An aspartate sits on the last helix of Nostoc linckia adenylate kinase, offering a negative charge among hydrophobic neighbours just before the chain ends. Here we follow a nanobody modelled against that site. The structures and binding outcomes below all come from computation, not measurement.

Target: MRIILLSDSNSIKNVQGKKLAEFYTTSYYDWQFLDDPAVVEAAKDILLKPSWIIDSFPRNLSQCRMITEFDFAIYLKLNQESGKLKEVLQYFQQQNRLTTLNASIETETLFGEILDAILPF

Starting nanobody: QVQLQESGGGLVQAGGSLRLSCAASGTTFSSLRFGWYRQAPGKERELVAGIKLNGNTKYADSVKSRFTISRDNAKNTVYLQMNSLKPEDTAVYYCAAIDVYDLEKEYWGQGTQVTVSS

Here is the predicted structure of the unmutated complex.
């Protein structure tokens, strides 16, 4: 299970990323404190693993292209968007591989909606 | 464990309407994704309509615009509103649920007969 978490809120990603990692018995990688060279180095080995949940990567198109295999790109959308994720969101949306969820809801309800989004219809 | 009980089936003239209900009892309703399935004699069971936890819906092409799935979390009930019924809608209709927290937990009702006369 390879999941990319995208959101303008670091706290929402952190809470949901930890819950997902526990549920799927996998690792959550929060790279919010790494600069671009450091996050690229950290990601190289992790992206090759069969299972991961990543946060704060990708941040730009060059980094998007590093991700050759993933299962879900999930955008936890807030009412006020910064625009910082615009290129990354477009990259996944153009491939019809972006799942967008309303993140302005209660934590447990959002977690259930994330799990439901991973299930095929 | 979850138990599903369908109701609202019966005999109806073509062009008529029926509303199916699926009452869920047992565990937490809010963690269940629901679907209505149907099986006509000699055919495979097919998904008619599905509803996710967030309210997103999916419909089979053959029932699109005529059928509406909805859920009422306060009443632990899922509905299938069936309008403009046709003889080819004649089938046993099943309510089914999947627990999003445990994919191995799949629940089925016993089915309700819908018969549409010409």
């Amino acid at each position: 299970m390879r999941i990319i978490l995208l959101s303008d809120s670091n706290s929402i990603k952190n809470v949901q990323g930890k819950k997902l990692a526990e549920f799927y018995t996998t690792s959550y990688y929060d790279w919010q404190f790494l600069d671009d060279p450091a996050v690229v180095e950290a990601a190289k080995d992790i992206l090759l693993k069969p299972s991961w949940i990543i946060d704060s990567f990708p941040r730009n198109l060059s980094q998007c292209r590093m991700i050759t295999e993933f299962d879900f790109a999930i955008y936890l959308k807030l009412n006020q968007e910064s625009g910082k994720l615009k290129e990354v969101l477009q990259y996944f949306q153009q491939q019809n591989r972006l799942t967008t969820l309303n993140a302005s809801i209660e934590t447990e309800t959002l977690f259930g909606e994330i799990l439901d989004a991973i299930l095929p219809f | 464990q979850v138990q599903l009980q369908e109701s609202g089936g019966g005999l109806v003239q073509a062009g008529g309407s029926l509303r199916l209900s699926c009452a869920a009892s047992g565990t937490t309703f809010s963690s269940l994704r629901f679907g209505w399935y149907r099986q006509a004699p000699g055919k495979e069971r097919e998904l008619v309509a599905g509803i996710k936890l967030n309210g997103n819906t999916k419909y089979a092409d053959s029932v699109k615009s005529r059928f509406t799935i909805s859920r009422d979390n306060a009443k632990n009930t899922v509905y299938l509103q069936m309008n403009s019924l046709k003889p080819e809608d004649t089938a046993v209709y099943y309510c089914a649920a999947i627990d999003v927290y445990d994919l191995e937990k799949e629940y089925w009702g016993q089915g309700t007969q819908v018969t549409v006369s010409s």

Numbering runs sequentially along each chain, not by an antibody scheme. The aspartate is the target's Asp116, and all three of the nanobody's binding loops (CDRs) reach it. Each design modifies, and is compared with, the best so far, called the working design.

## Design 1: K52R, Y101R, D102E

In CDR2, Lys52 rests against target Asp116 and Phe121. In CDR3, Tyr101 covers target Phe111, Gly112 and Leu115, while Asp102 has no steady partner.

Together, the substitutions are predicted to be advantageous, and all enter the working design. Arg52 adds a salt bridge and a backbone hydrogen bond to target Asp116, Arg101 does the same at target Glu108, and Glu102 stays free. The new charge pairs plausibly help, though neither is tested alone.

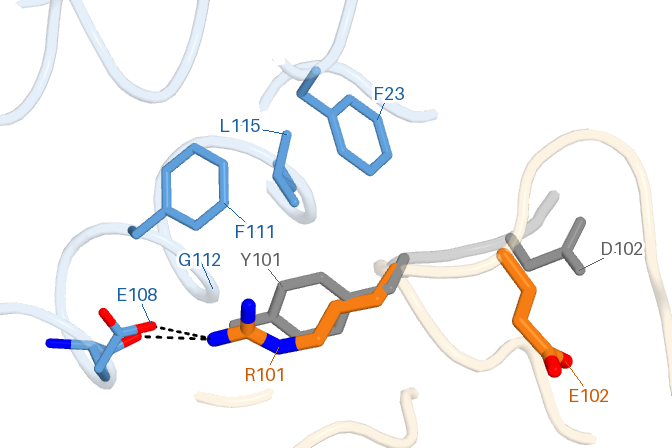
Y101R and D102E near target Glu108, Phe111 and Leu115, with old side chains gray, new ones orange and target residues blue. Throughout, dashed lines are the polar contacts of just the one model drawn; the description keeps to bonds found in a majority of the models.

## Design 2: R33P

Arg33 in CDR1 forms a salt bridge with target Asp116, hydrogen-bonds to the backbone of Asp116, Leu119 and Pro120, and touches Leu119 and Phe121.

Proline here is predicted to be severely damaging, and the nanobody cannot be placed reliably. Proline has neither charge nor hydrogen-bond donors, so that network is probably lost.

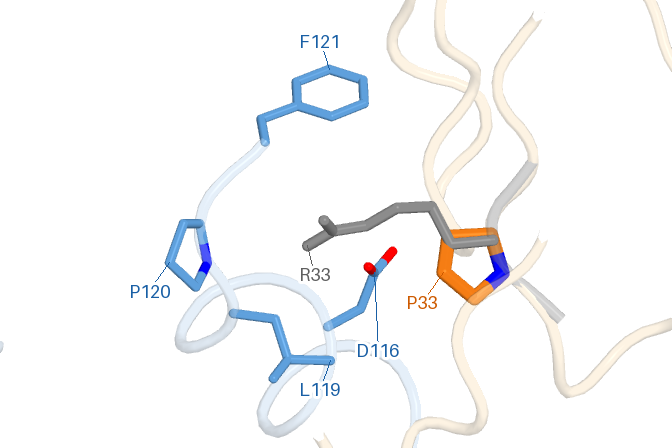
R33P laid onto the earlier pose, beside target Asp116, Leu119, Pro120 and Phe121.

## Design 3: N54D, V100K, L103K

The binder's Asn54 touches target Glu113, its Val100 nestles among target Gly112, Leu115, Asp116 and Leu119, and its Leu103 meets target Phe23.

The prediction is strongly damaging, with no dependable binding geometry. Aspartate may repel Glu113, and the lysines may fit poorly on hydrophobic surfaces.

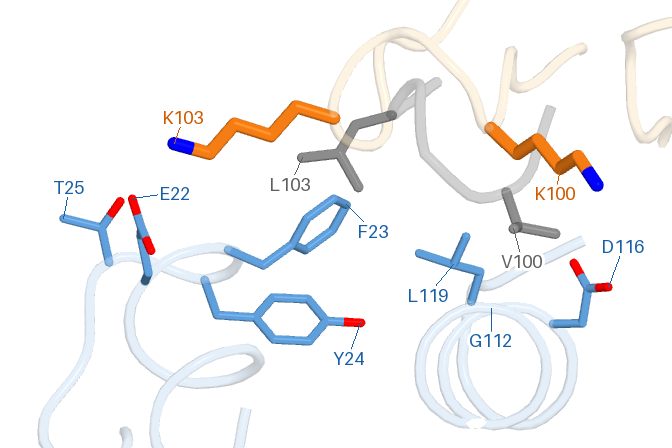
V100K and L103K with target Phe23, Gly112, Asp116 and Leu119.

## Design 4: V100E, R101K

In CDR3, Val100 lies against the target helix and Arg101 pairs with target Glu108.

This pair is predicted to be highly damaging, leaving the complex uncertain. Lysine preserves the positive charge, so the likelier culprit is a glutamate placed beside target Asp116.

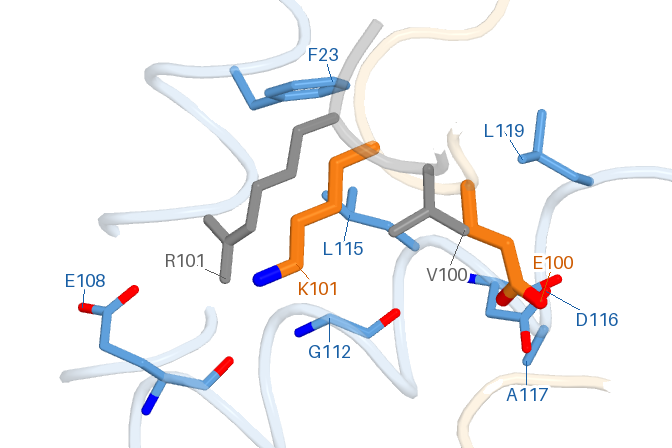
V100E and R101K overlaid on the earlier pose, near target Glu108, Leu115 and Asp116.

## Design 5: L103P

Leu103 in CDR3 leans on target Phe23.

Proline is predicted to be advantageous and joins the working design. It touches target Leu119 instead, while binder Arg33 stops packing against that residue. The rigid ring may steady the loop in a useful shape.

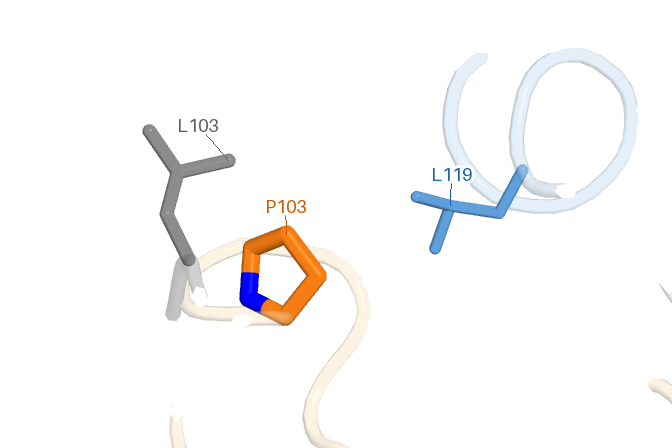
L103P beside target Leu119, with the old binder laid onto the new pose.

## Design 6: R52K, L53P, R101F

Binder Arg52 and Arg101 pair with target Asp116 and Glu108, respectively. Binder Leu53 touches target Gly112, Glu113 and Asp116, and its backbone hydrogen-bonds to the aspartate.

The combination is predicted to be very damaging. Phe101 finds target Phe111, Gly112 and Leu115, but both salt bridges vanish, as does the backbone bond, which proline cannot donate. A looser hold on Asp116 may explain the result.

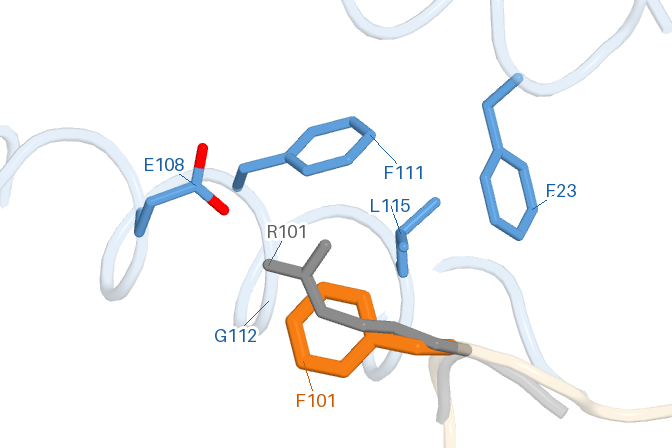
R101F among target Glu108, Phe111, Gly112 and Leu115.

## Design 7: R33M, G50P, V100T

The binder's Arg33 holds target Asp116 and the tail beyond it, Gly50 grazes target Phe121, and Val100 sits on the target helix.

These substitutions are predicted to be severely damaging, and no convincing complex emerges. Methionine cannot replace arginine's polar bonds, proline may distort the backbone, and threonine adds polarity to a largely hydrophobic contact. Any could contribute.

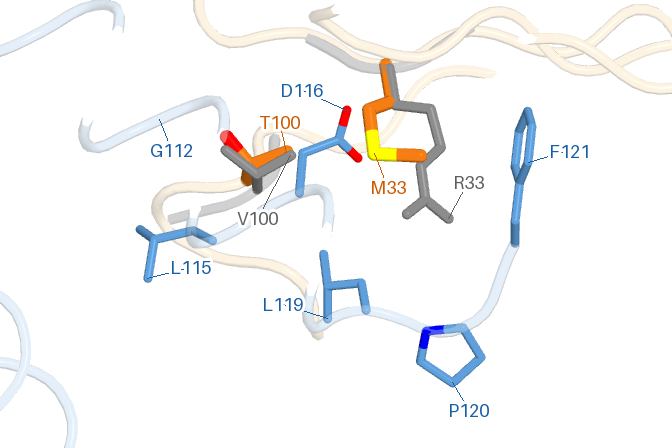
R33M and V100T placed on the earlier pose, with target Leu115, Asp116 and Leu119.

## Design 8: R33Y, R52Y

Both binder arginines form salt bridges with target Asp116 and touch Phe121.

Two tyrosines are predicted to be strongly damaging. The nanobody adopts a different pose, with Tyr33 hydrogen-bonding to the backbone of target Pro120, and Tyr52 to target Asp116 and nearby backbone. These neutral contacts apparently cannot make up for the lost charge pairs.

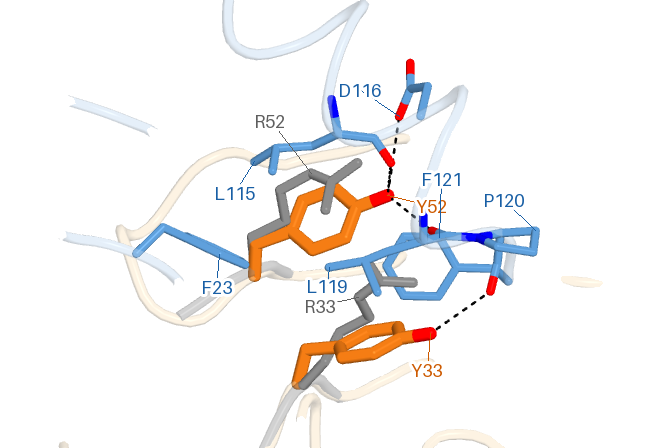
R33Y and R52Y near target Asp116, Leu119 and Pro120, with the old binder laid onto the new pose.

## Design 9: S31D

Ser31 in CDR1 makes no lasting contact with the target.

Aspartate is predicted to be tolerated, with essentially no change, and the working design keeps serine. Asp31 also finds no partner, which probably explains the indifference.

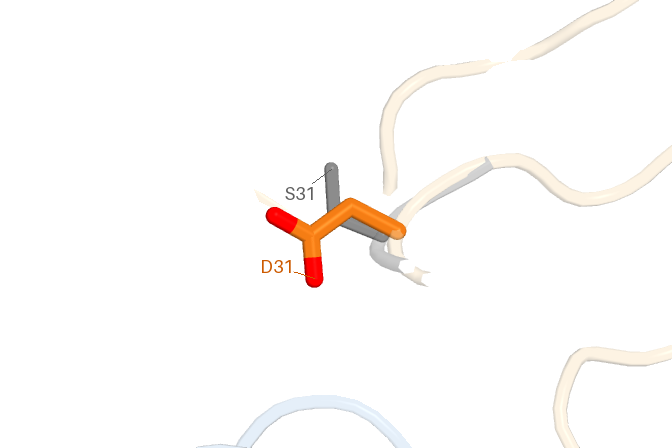
S31D, with no target residue close enough to draw.

## Design 10: K58Y, R101F

Binder Lys58 touches target Phe121 and hydrogen-bonds to its backbone, while binder Arg101 pairs with target Glu108.

The predicted effect is advantageous, and this becomes the working design. Both polar links go, but Tyr58 and framework Leu47 rest against target Phe121, and Phe101 covers target Phe111, Gly112 and Leu115. Hydrophobic packing seems to repay the loss. R101F also appears in design 6, suggesting that the trouble there lies in CDR2.

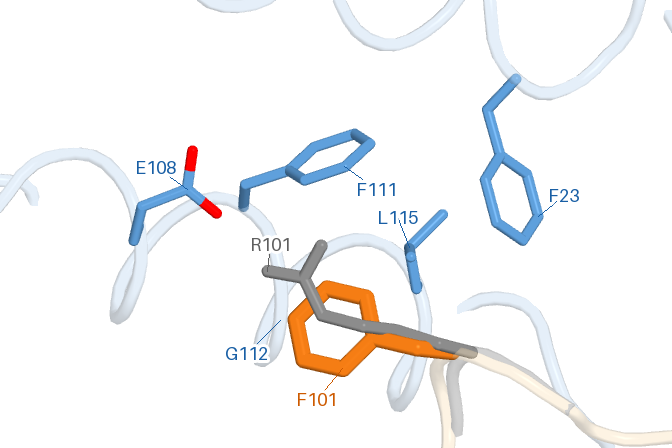
R101F with target Glu108, Phe111, Gly112 and Leu115.

## Design 11: R52P, L53V

Binder Arg52 pairs with target Asp116 and now bonds to the backbone of both Asp116 and Leu119. Its neighbour Leu53 touches target Gly112 and Asp116.

Replacing both is predicted to be highly damaging. Val53 keeps the backbone bond to Asp116, and binder Asn54 gains hydrogen bonds, but Pro52 touches only target Phe121. Losing the arginine's network is the likely cost.

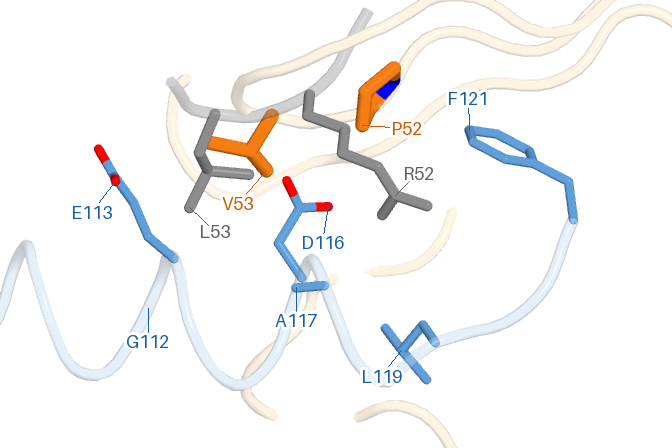
R52P and L53V beside target Gly112, Asp116, Leu119 and Phe121.

## Design 12: R33H, I51A, N54Y

On the binder, Arg33 links target Asp116 with the tail, Ile51 only brushes target Phe121, and Asn54 meets target Glu113.

This trio is predicted to be very damaging. Ala51 and Tyr54 keep similar contacts, while His33 hydrogen-bonds to Asp116 but loses the salt bridge and the bonds to the tail. Histidine, shorter and mostly neutral, is probably a poor stand-in.

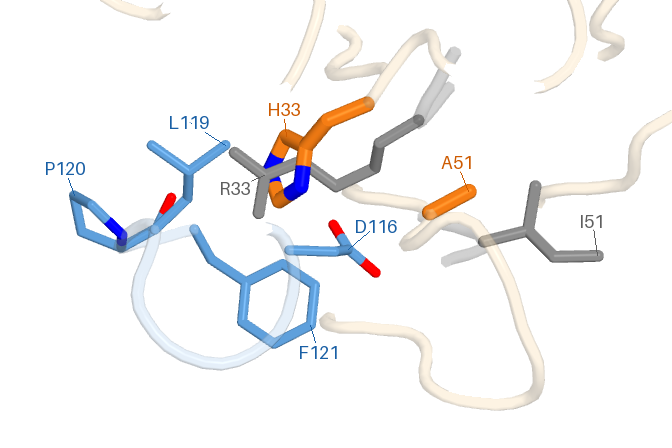
R33H and I51A near target Asp116, Leu119, Pro120 and Phe121.

## Design 13: G50H, I51S, L53I

In CDR2, Gly50 and Ile51 scarcely reach target Phe121, while Leu53 lies on target Gly112 and Asp116.

The set is predicted to be damaging. Ile53 adds a contact with target Glu113, Ser51 has no steady partner, and His50 presses on Phe121. Binder Arg33 loses packing and Arg52 loses a hydrogen bond, so the histidine may be crowding them.

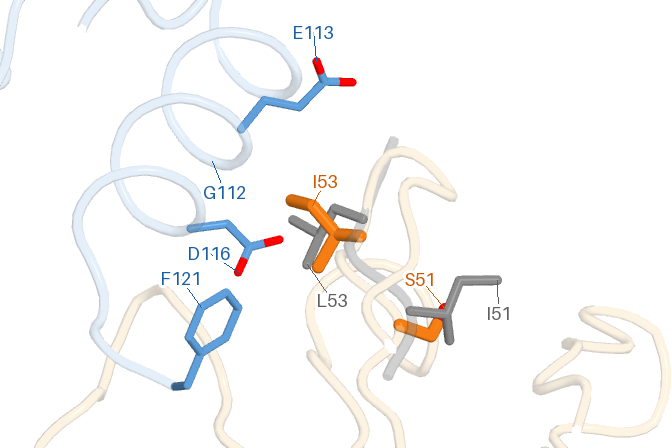
L53I and I51S with target Gly112, Glu113, Asp116 and Phe121.

## Design 14: R52I

Binder Arg52 touches target Asp116 and Phe121, alongside its salt bridge and hydrogen bonds.

On its own, isoleucine is predicted to be damaging. It retains both packing contacts but none of the polar ones, suggesting that arginine's charged tip matters here.

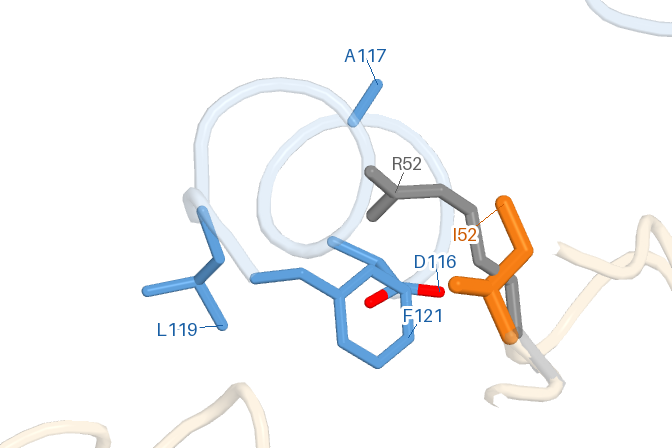
R52I beside target Asp116, Leu119 and Phe121.

## Design 15: R33E, G50V

Binder Arg33 engages target Asp116 and the tail backbone, while Gly50 sits at the edge of target Phe121.

The change is predicted to be severely damaging, with no trustworthy placement of the nanobody. Glutamate would likely repel Asp116, and valine may add unwelcome bulk.

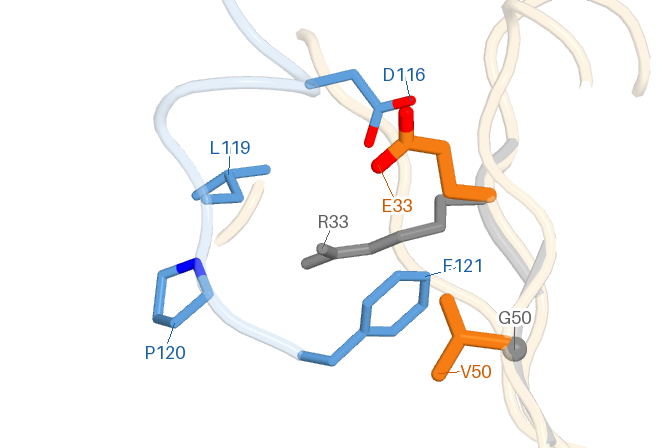
R33E and G50V superimposed on the earlier pose, near target Asp116, Pro120 and Phe121.

## Design 16: I51L, N54H, V100R

The binder's Ile51 skims target Phe121, Asn54 touches target Glu113, and Val100 fits against target Gly112, Asp116 and Leu119.

Together these are predicted to be strongly damaging, and the binding geometry is unresolved. Arginine may be too large and polar for valine's place, though the other substitutions could share the blame.

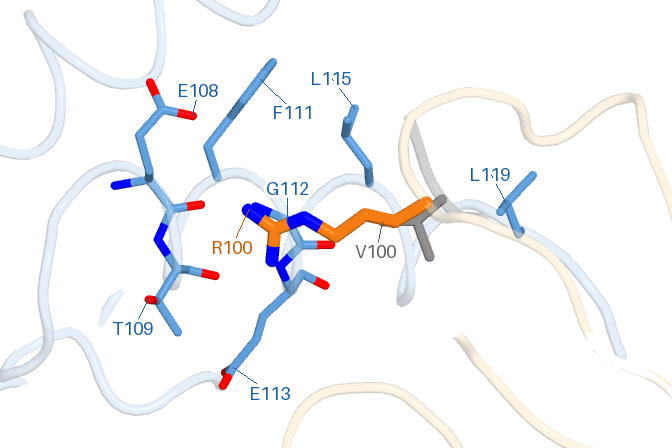
V100R laid onto the earlier pose, among target Gly112, Leu115 and Leu119.

## What the predictions favor

Design 10 is the best overall, predicted to be far better than the start. It carries K52R, K58Y, Y101F, D102E and L103P.

Final nanobody: QVQLQESGGGLVQAGGSLRLSCAASGTTFSSLRFGWYRQAPGKERELVAGIRLNGNTYYADSVKSRFTISRDNAKNTVYLQMNSLKPEDTAVYYCAAIDVFEPEKEYWGQGTQVTVSS

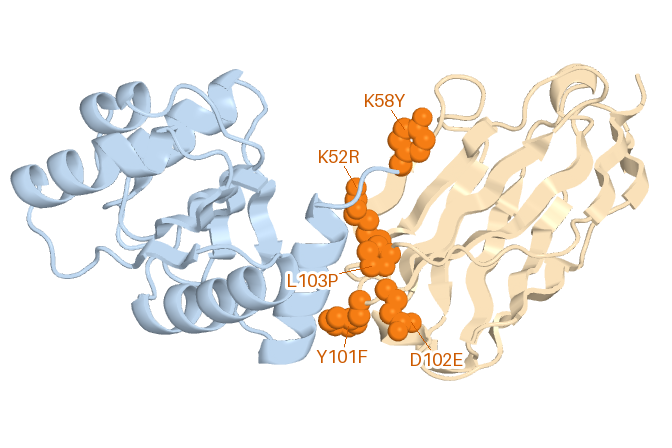
The final complex, with the target pale blue, the binder pale orange and side chains that differ from the start as orange spheres.

The predictions favor arginines at binder positions 33 and 52, pairing with target Asp116 and hydrogen-bonding to the tail backbone, supported by a backbone hydrogen bond from position 53. Around this polar centre they favor hydrophobic packing: a compact valine at 100, proline at 103 against target Leu119, and aromatic rings at 58 and 101, introduced together, against target Phe121 and Phe111.

They argue against replacing either arginine. With less certainty, because these substitutions come in groups, they also discourage proline at 53, larger residues at 50, and charged or polar side chains at 100.